An exposed β-strand flanked by nonpolar side chains poses two chemical problems at once: its backbone amides and carbonyls need hydrogen-bond partners, and the greasy surface beside it needs a cover of matching shape. The site considered here, on pyruvate synthase subunit PorC, is of this kind, with a helix on one side of the strand and a loop on the other.

The target sequence is: MEKSIIISGSGGQGILLFGRLIAHTLMIEGKNVTYFPSYGAEIRGGTANCSVIVSDDLIGSPLVINPDILIVFNCPSLERFLPRLQREGVLFYDSSLITSDGCDRLSVVDETSDFHSFGVEASGKAAGLGSIRYANMVMFGALLRKTVISDLSKAEKGLRALVSERHRALIPGNLEAIKVGYEL

The starting design, a 66-residue minibinder, is: MKKRRKPVYIIEIHPIEEGDDTVYYTFEIQSKDDPDKELTVLKKIKKDPISLLKSIKEALELFEKL

Here is the predicted structure of the unmutated complex.
């Protein structure tokens, strides 16, 4: 079994960190994983994206053309990457930031049955936890719940593996945000 | 032909967690000659030198496909 994931959003939304966390969590599952980061060429408010491939077998290419799972945090990312989502794939979007009156592409999501979609109030729930910077962790919780690619125990181990010893004080807040997302 | 006769890669190999017979590794690969090339390969490997060498080779082969 092989799965490919694209994560995309604005700079400052922790997109690349989120991809690294997914990759570490899936490695702890005992899978083969690749993580390929990419940056937009935009000056301010630029986009960041990354791709993760996970497989039980040898991975043949690190490039993701048509992801099985697409995770987006802004309308430009939805517009750019939605056409590439696999048929029967899964879309996660931050429904606190991507709304029908602010993003015309979202109406296509609501009207199609070609893929599964989950609107997650990731930024809204993160704000309730004290900082919108937790939005990616809330989204990770929803990803774990809806796709079952891993579990909360392995996500905690992935977070601990990724965070340096001098930043261990950040783990409880991030883990709480993951749990909030998991229970949505 | 390039003036430099050898490619300039940086490979960082990080043991993340060690078990009795296996180690979880990350292989962070970069090219000095092409700043758009960066890849991380993450996997569990048997705890022996031959398995590590094979895994380095496999990670480099993936990197070359970018």
């Amino acid at each position: 079994m092989e799965k490919s994931i694209i994560i995309s959003g604005s700079g400052g939304q922790g997109i690349l960190l989120f991809g690294r966390l997914i990759a570490h969590t899936l490695m702890i599952e005992g899978k083969n994983v690749t993580y390929f980061p990419s940056y937009g060429a935009e000056i301010r408010g630029g986009t960041a994206n990354c791709s993760v491939i996970v497989s039980d077998d040898l991975i043949g290419s690190p490039l993701v053309i048509n992801p099985d799972i697409l995770i987006v945090f802004n309308c430009p990312s939805l517009e750019r990457f939605l056409p590439r989502l696999q048929r029967e794939g899964v879309l996660f979007y931050d429904s606190s930031l991507i709304t029908s009156d602010g993003c015309d592409r979202l109406s296509v999501v609501d009207e199609t049955s070609d893929f599964h979609s989950f609107g997650v109030e990731a930024s809204g729930k993160a704000a309730g936890l004290g900082s919108i910077r937790y939005a990616n962790m809330v989204m990770f919780g929803a990803l774990l719940r809806k796709t079952v690619i891993s579990d909360l125990s392995k996500a905690e181990k992935g977070l601990r593996a990724l965070v340096s010893e001098r930043h261990r004080a950040l783990i409880p807040g991030n883990l709480e945000a993951i749990k909030v997302g998991y229970e949505l | 032909m390039k003036k430099r006769r050898k490619p300039v890669y940086i490979i960082e190999i990080h043991p993340i967690e060690e078990g009795d017979d296996t180690v979880y590794y990350t292989f962070e690969i970069q090219s000095k000659d092409d700043p758009d090339k960066e890849l991380t390969v993450l996997k569990k490997i048997k705890k022996d030198p031959i398995s590590l060498l094979k895994s380095i080779k496999e990670a480099l082969e993936l990197f070359e496909k970018l």

All structures and binding outcomes here come from a computer model's predictions, and none has been measured.

In the starting model, the binder's third strand pairs with the target's strand, binder T40 and L42 making backbone hydrogen bonds to target Y35 and V33. On one side, binder I16, Y24 and L42 gather around M27 of the target helix. On the other, binder L39, L62 and L66 cover target F36 and the neighbouring loop. Binder E38 forms a salt bridge with target R20. Every mutation is in the binder, and each variant is compared with its parent, the best design so far.

With E38W/V41G, predicted binding is much weaker. The model cannot place the binder with confidence, so there are no new contacts to read. Tryptophan cannot supply the charge that paired with target R20, and glycine tends to destabilize a strand, here the pairing strand. Either could be responsible.

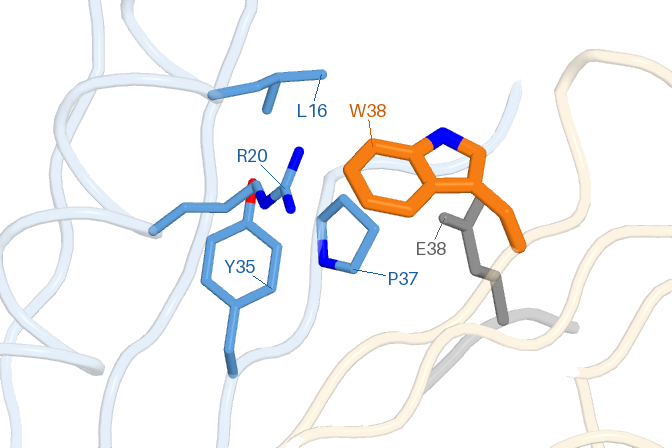
E38W near target L16, R20, Y35 and P37, with the old side chain gray, the new one orange and target residues blue. In every panel, a dashed line is a polar contact in that particular model; the text counts only contacts that most of the models share.

L42K/L62E is a poorer predicted binder. In the parent, L42 nestles among target A23, H24, M27 and V33, while L62 lies along target I59, G60 and S61. The binder now docks differently, and neither new residue holds a contact. Burying a charge means stripping away its water, a cost these surfaces probably cannot repay.

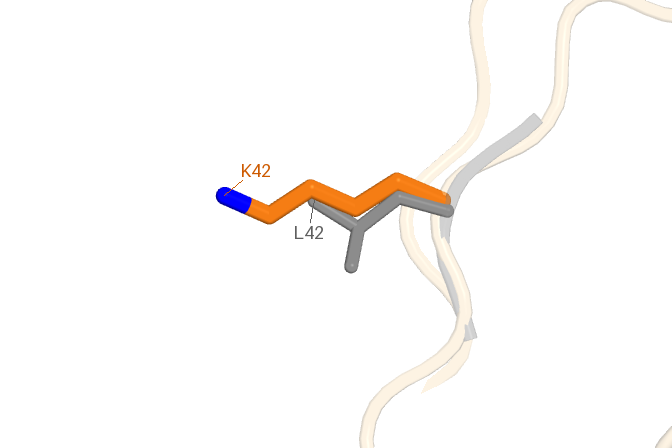
L42K, with the parent overlaid on the variant's pose and no target residue near enough to draw.

Q30R/E58H outperforms the parent in silico. Binder position 30 stays clear of the target with either side chain. At binder position 58, glutamate only grazed target L58, whereas histidine rests against it and hydrogen-bonds to the backbone of target I59. A ring offering both a flat face and a hydrogen-bond donor plausibly explains the gain, although the mutations are not tested separately. Both are carried forward.

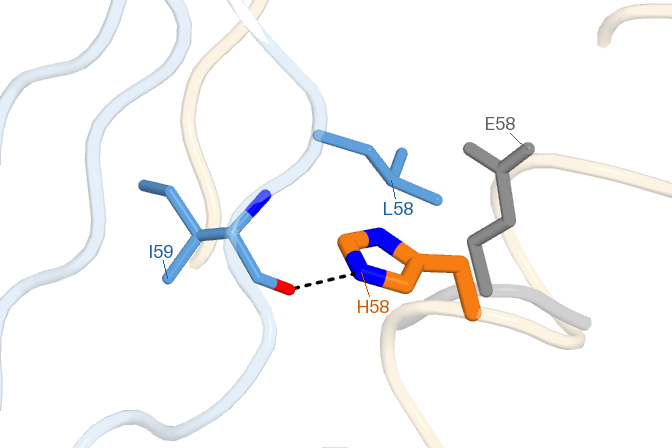
E58H beside target L58 and I59.

For Y24W/H58V, predicted binding is weaker. Binder Y24 lay against target M27 and I28, but the bulkier tryptophan keeps only M27. Valine at 58 scarcely reaches target L58 and has no side-chain group to bond with I59. Both replacements are more hydrophobic, yet both make less contact.

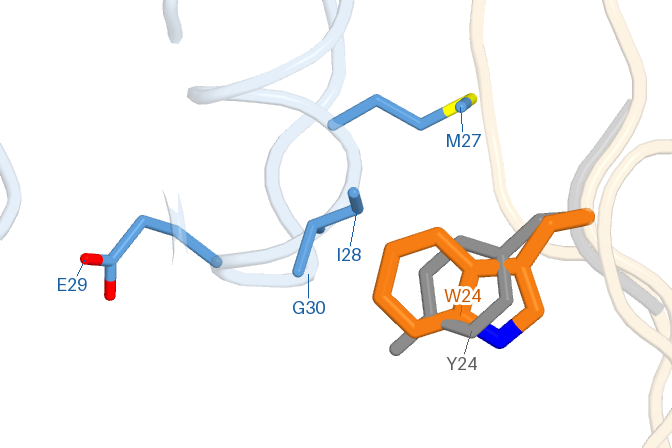
Y24W with target M27, I28, E29 and G30.

Y25L/E28W/L42T underperforms in silico by a wide margin. Binder Y25 and E28 were at the fringe of the interface, and their replacements make no lasting contact. T42 preserves the backbone bond to target V33, but its short side chain packs only against M27. Binder Y24 also shifts from target I28 toward G30 and K31. An underfilled pocket at 42 is a likely contributor.

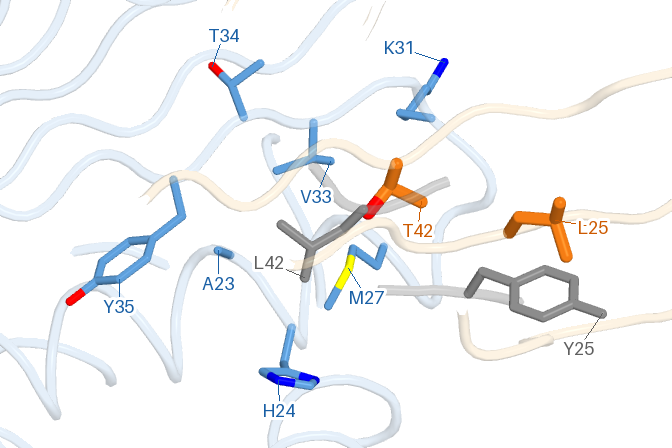
L42T and Y25L, shown with target A23, H24, M27, K31, V33, T34 and Y35.

I16F/T40Y/K43Y is a far poorer predicted binder. Binder F16 extends from target M27 to I28 and A161, Y40 adds target P37 while staying paired with Y35, and position 43 remains peripheral. However, binder E38 gives up its salt bridge to target R20 and bonds to target Y39 instead. The large ring at 40 may disturb that ion pair; in any case, extra contact does not guarantee a better design.

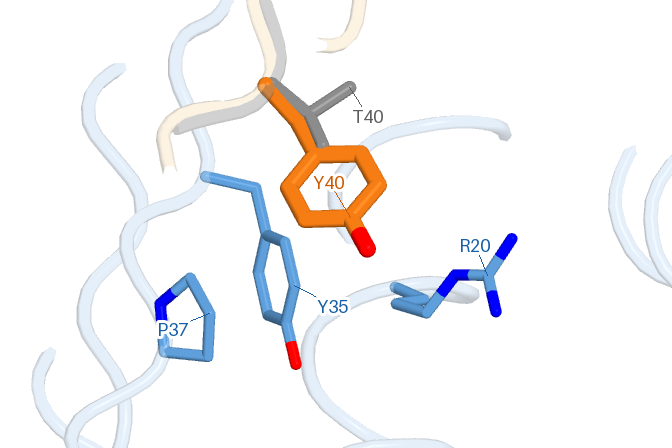
T40Y among target R20, Y35 and P37.

T26G/T40E makes predicted binding much weaker, and no reliable complex emerges. Binder T26 had rested on target H24, and T40 on Y35. Threonine is β-branched and favors strands, so losing it at both places may loosen the binder's sheet as well as its packing.

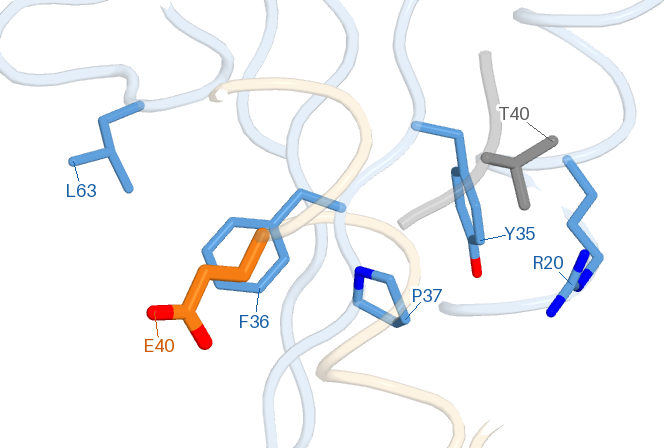
T40E overlaid on the parent's pose, with target R20, Y35, F36, P37 and L63.

V41T/H58D underperforms in silico. Threonine at 41 brushes target V33 and T34 just as valine did. Aspartate at 58 still meets target L58 but loses the bond to I59, as expected if that bond needs a side-chain donor. The salt bridge from binder E38 to target R20 also disappears, for no evident local reason.

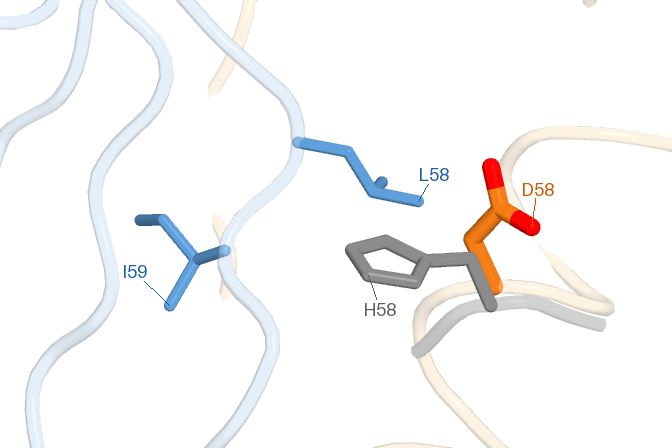
H58D next to target L58 and I59.

Predicted binding is far weaker for Y24D/L62K/L66D. These positions covered target M27 and I28, the loop from G60 to P62, and the patch of F36, P62 and L63, respectively. All of them disengage, and the binder settles into another pose. Charges on both flanks presumably leave too little nonpolar surface to hold the original arrangement.

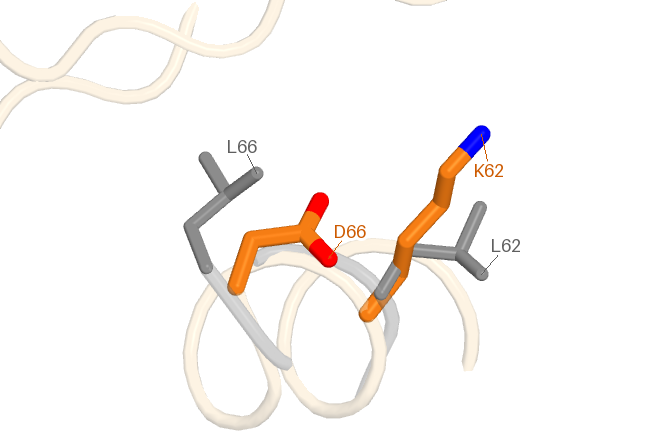
L62K and L66D, with the parent overlaid on the variant's pose and no target residue within drawing range.

T40I/L42T/L62F is a much poorer predicted binder, with no dependable docking. Isoleucine keeps the branching at 40 but drops the hydroxyl, threonine shortens the side chain facing the target helix, and phenylalanine puts a rigid ring where leucine met the target loop. Their effects cannot be separated.

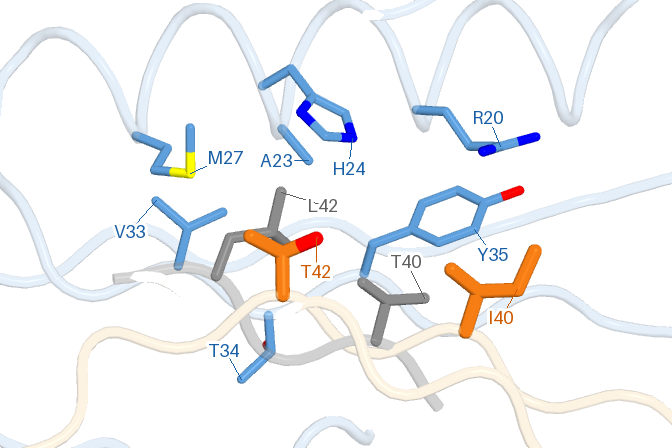
L42T and T40I with target R20, A23, H24, M27, V33, T34 and Y35.

E38Q/L42Q/L62F also falls far short of the parent in silico, and its placement is uncertain. Glutamine at 38 has roughly the shape of glutamate without the charge that attracts target R20. At 42 it would bring a polar amide against target M27 and V33. Both are plausible costs, and the ring at 62 may add to them.

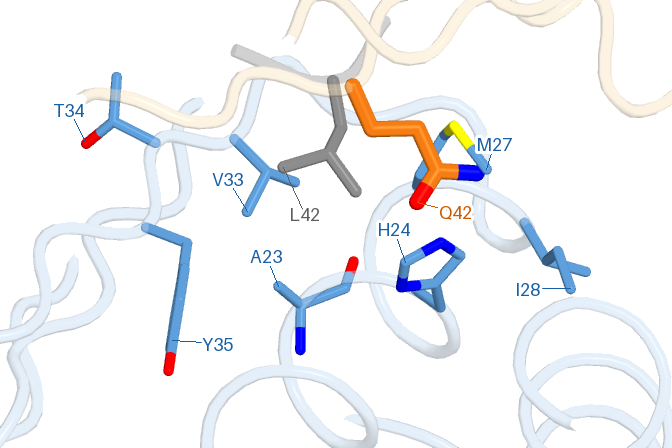
L42Q overlaid on the parent's pose, with target A23, H24, M27, I28, V33, T34 and Y35.

With L39F/T40R/L66F, predicted binding is much weaker, and the model settles on no trustworthy pose. The binder's L39 and L66 shared target F36 and P62, so enlarging both may crowd that patch. Arginine at 40 would also place a positive charge near target R20.

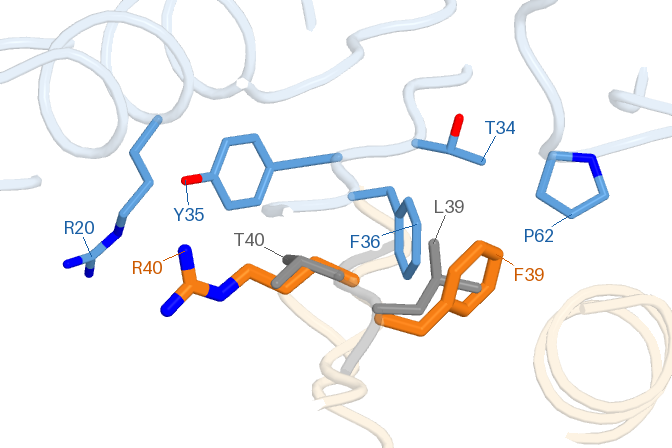
T40R and L39F near target R20, T34, Y35, F36 and P62.

L39W/T40S underperforms heavily in silico, again without a convincing complex. Tryptophan may be too large for the space by target F36 and P62, while serine lacks the methyl group that may help threonine pack on target Y35. The backbone could still pair in principle, but that is apparently not enough.

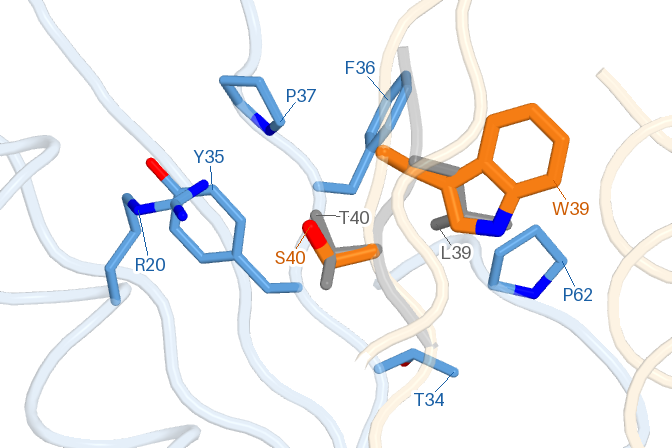
T40S and L39W with target R20, T34, Y35, F36, P37 and P62.

L42K/L62E, now made in the parent carrying R30 and H58, is a far poorer predicted binder. Once more the pose changes, and neither charged residue takes over the leucine contacts with the target helix and loop. The added contacts of H58 do not rescue this pair.

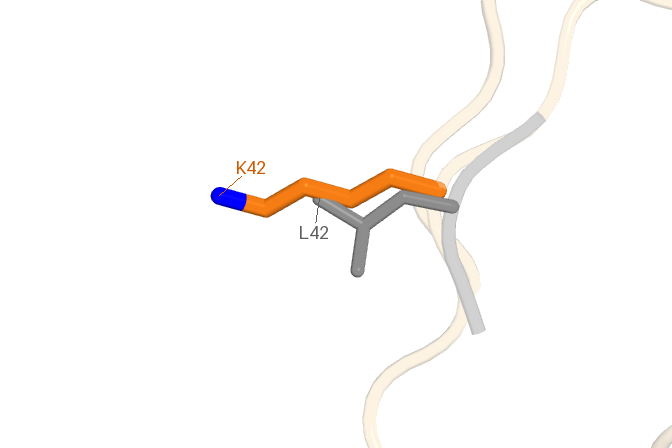
L42K, with the parent superposed on the variant's pose and no target residue close enough to show.

Y24R/K65Q gives weaker predicted binding. Binder R24 lies against target M27 and I28 and hydrogen-bonds to their backbones. Binder Q65 keeps lysine's bond to target G60, adds one to S61, and packs against S61 and P62. These richer contacts do not explain the outcome, though exchanging an aromatic ring for a flexible, charged chain may carry a cost.

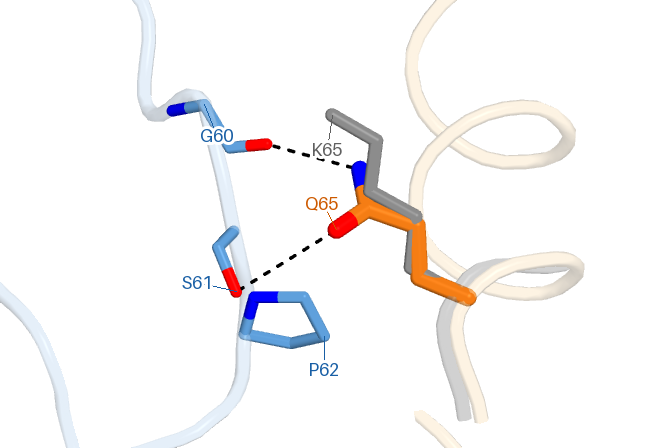
K65Q beside target G60, S61 and P62.

I29V/K37L/E64D is a better predicted binder. Binder positions 29 and 64 make no sustained contact before or after. Lysine at 37 made none either, but leucine packs onto target F36, extending the nonpolar cover already provided by binder L39 and L66. This is the likeliest source of the gain, although no variant isolates it. All three mutations pass into the new parent.

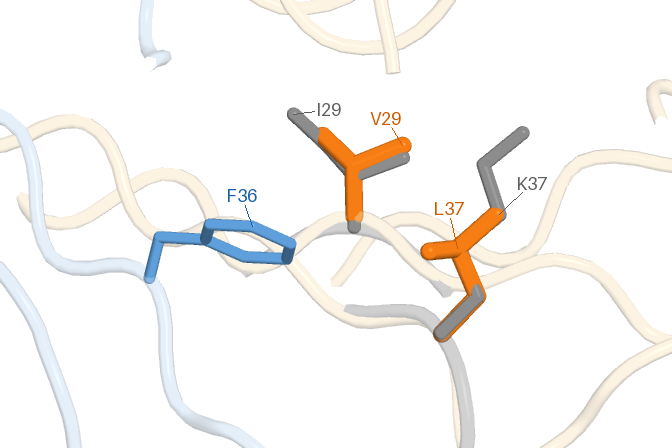
K37L and I29V, with target F36.

For I16V/K43M/H58R, predicted binding is weaker. The shorter V16 keeps target M27 but no longer reaches A161, and position 43 stays marginal. R58 only skims target I59, losing histidine's hydrogen bond and its packing on target L58, while binder L62 slips off target G60. Arginine has donors to spare, so geometry probably matters at 58 too.

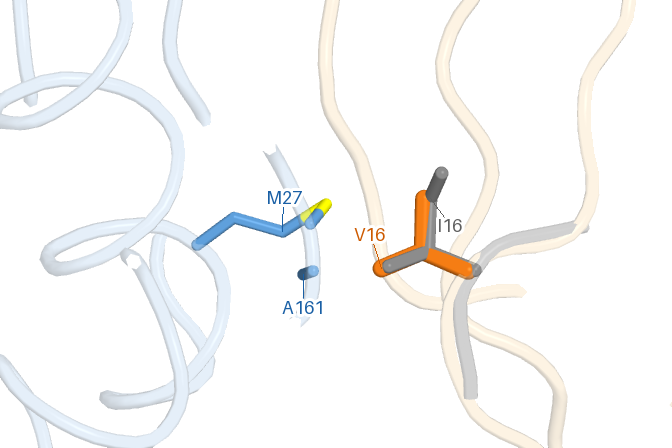
I16V with target M27 and A161.

M1E/L39M/L42A underperforms in silico. Binder position 1 remains away from the target. M39 keeps target P62 but loses F36, and A42 retains its backbone bond to V33 while packing only against M27. Binder I16 lets go of the target, and Y24 moves toward target G30 and K31, as it did in the modelled complex with T42. This suggests that a small residue at 42 lets the whole flank shift.

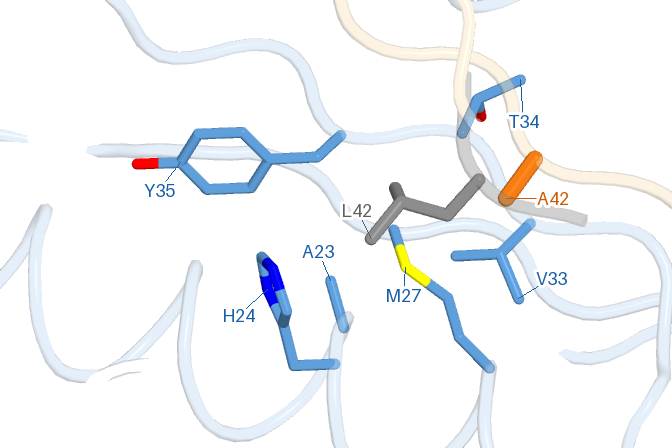
L42A among target A23, H24, M27, V33, T34 and Y35.

The best design overall is the starting sequence with I29V/Q30R/K37L/E58H/E64D, a better predicted binder than the start, with a confidently modelled interface.

Its sequence is: MKKRRKPVYIIEIHPIEEGDDTVYYTFEVRSKDDPDLELTVLKKIKKDPISLLKSIKHALELFDKL

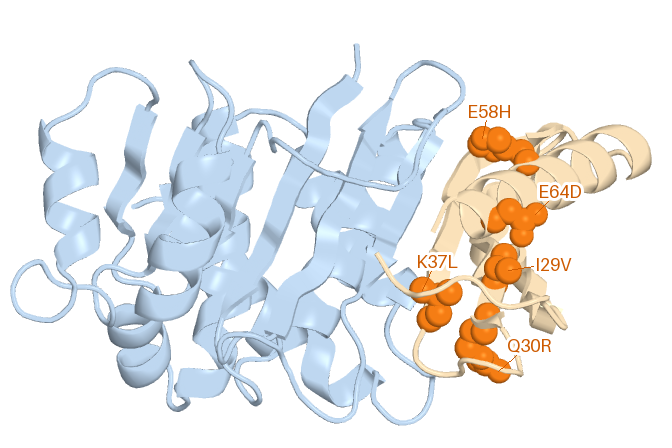
The final complex, with the target pale blue, the binder pale orange and side chains that differ from the start as orange spheres.

For this target, the predictions favor a binder strand that pairs with target V33 and Y35, with threonine at binder position 40 and leucine at 42 to fill the pocket against the helix. They favor isoleucine at 16 and tyrosine at 24 around target M27, glutamate at 38 opposite target R20, and leucines at 37, 39, 62 and 66 over target F36 and the adjoining loop. Along that loop, histidine at 58 combines packing with a backbone hydrogen bond, and lysine at 65 bonds to target G60.

Because mutations always come in groups, these preferences are inferences. The predictions argue against charging the nonpolar contact positions, shrinking L42, replacing T40, losing the salt bridge, or swapping well-fitted leucines for aromatic rings. They favor leaving the core intact and adding contacts at its rim.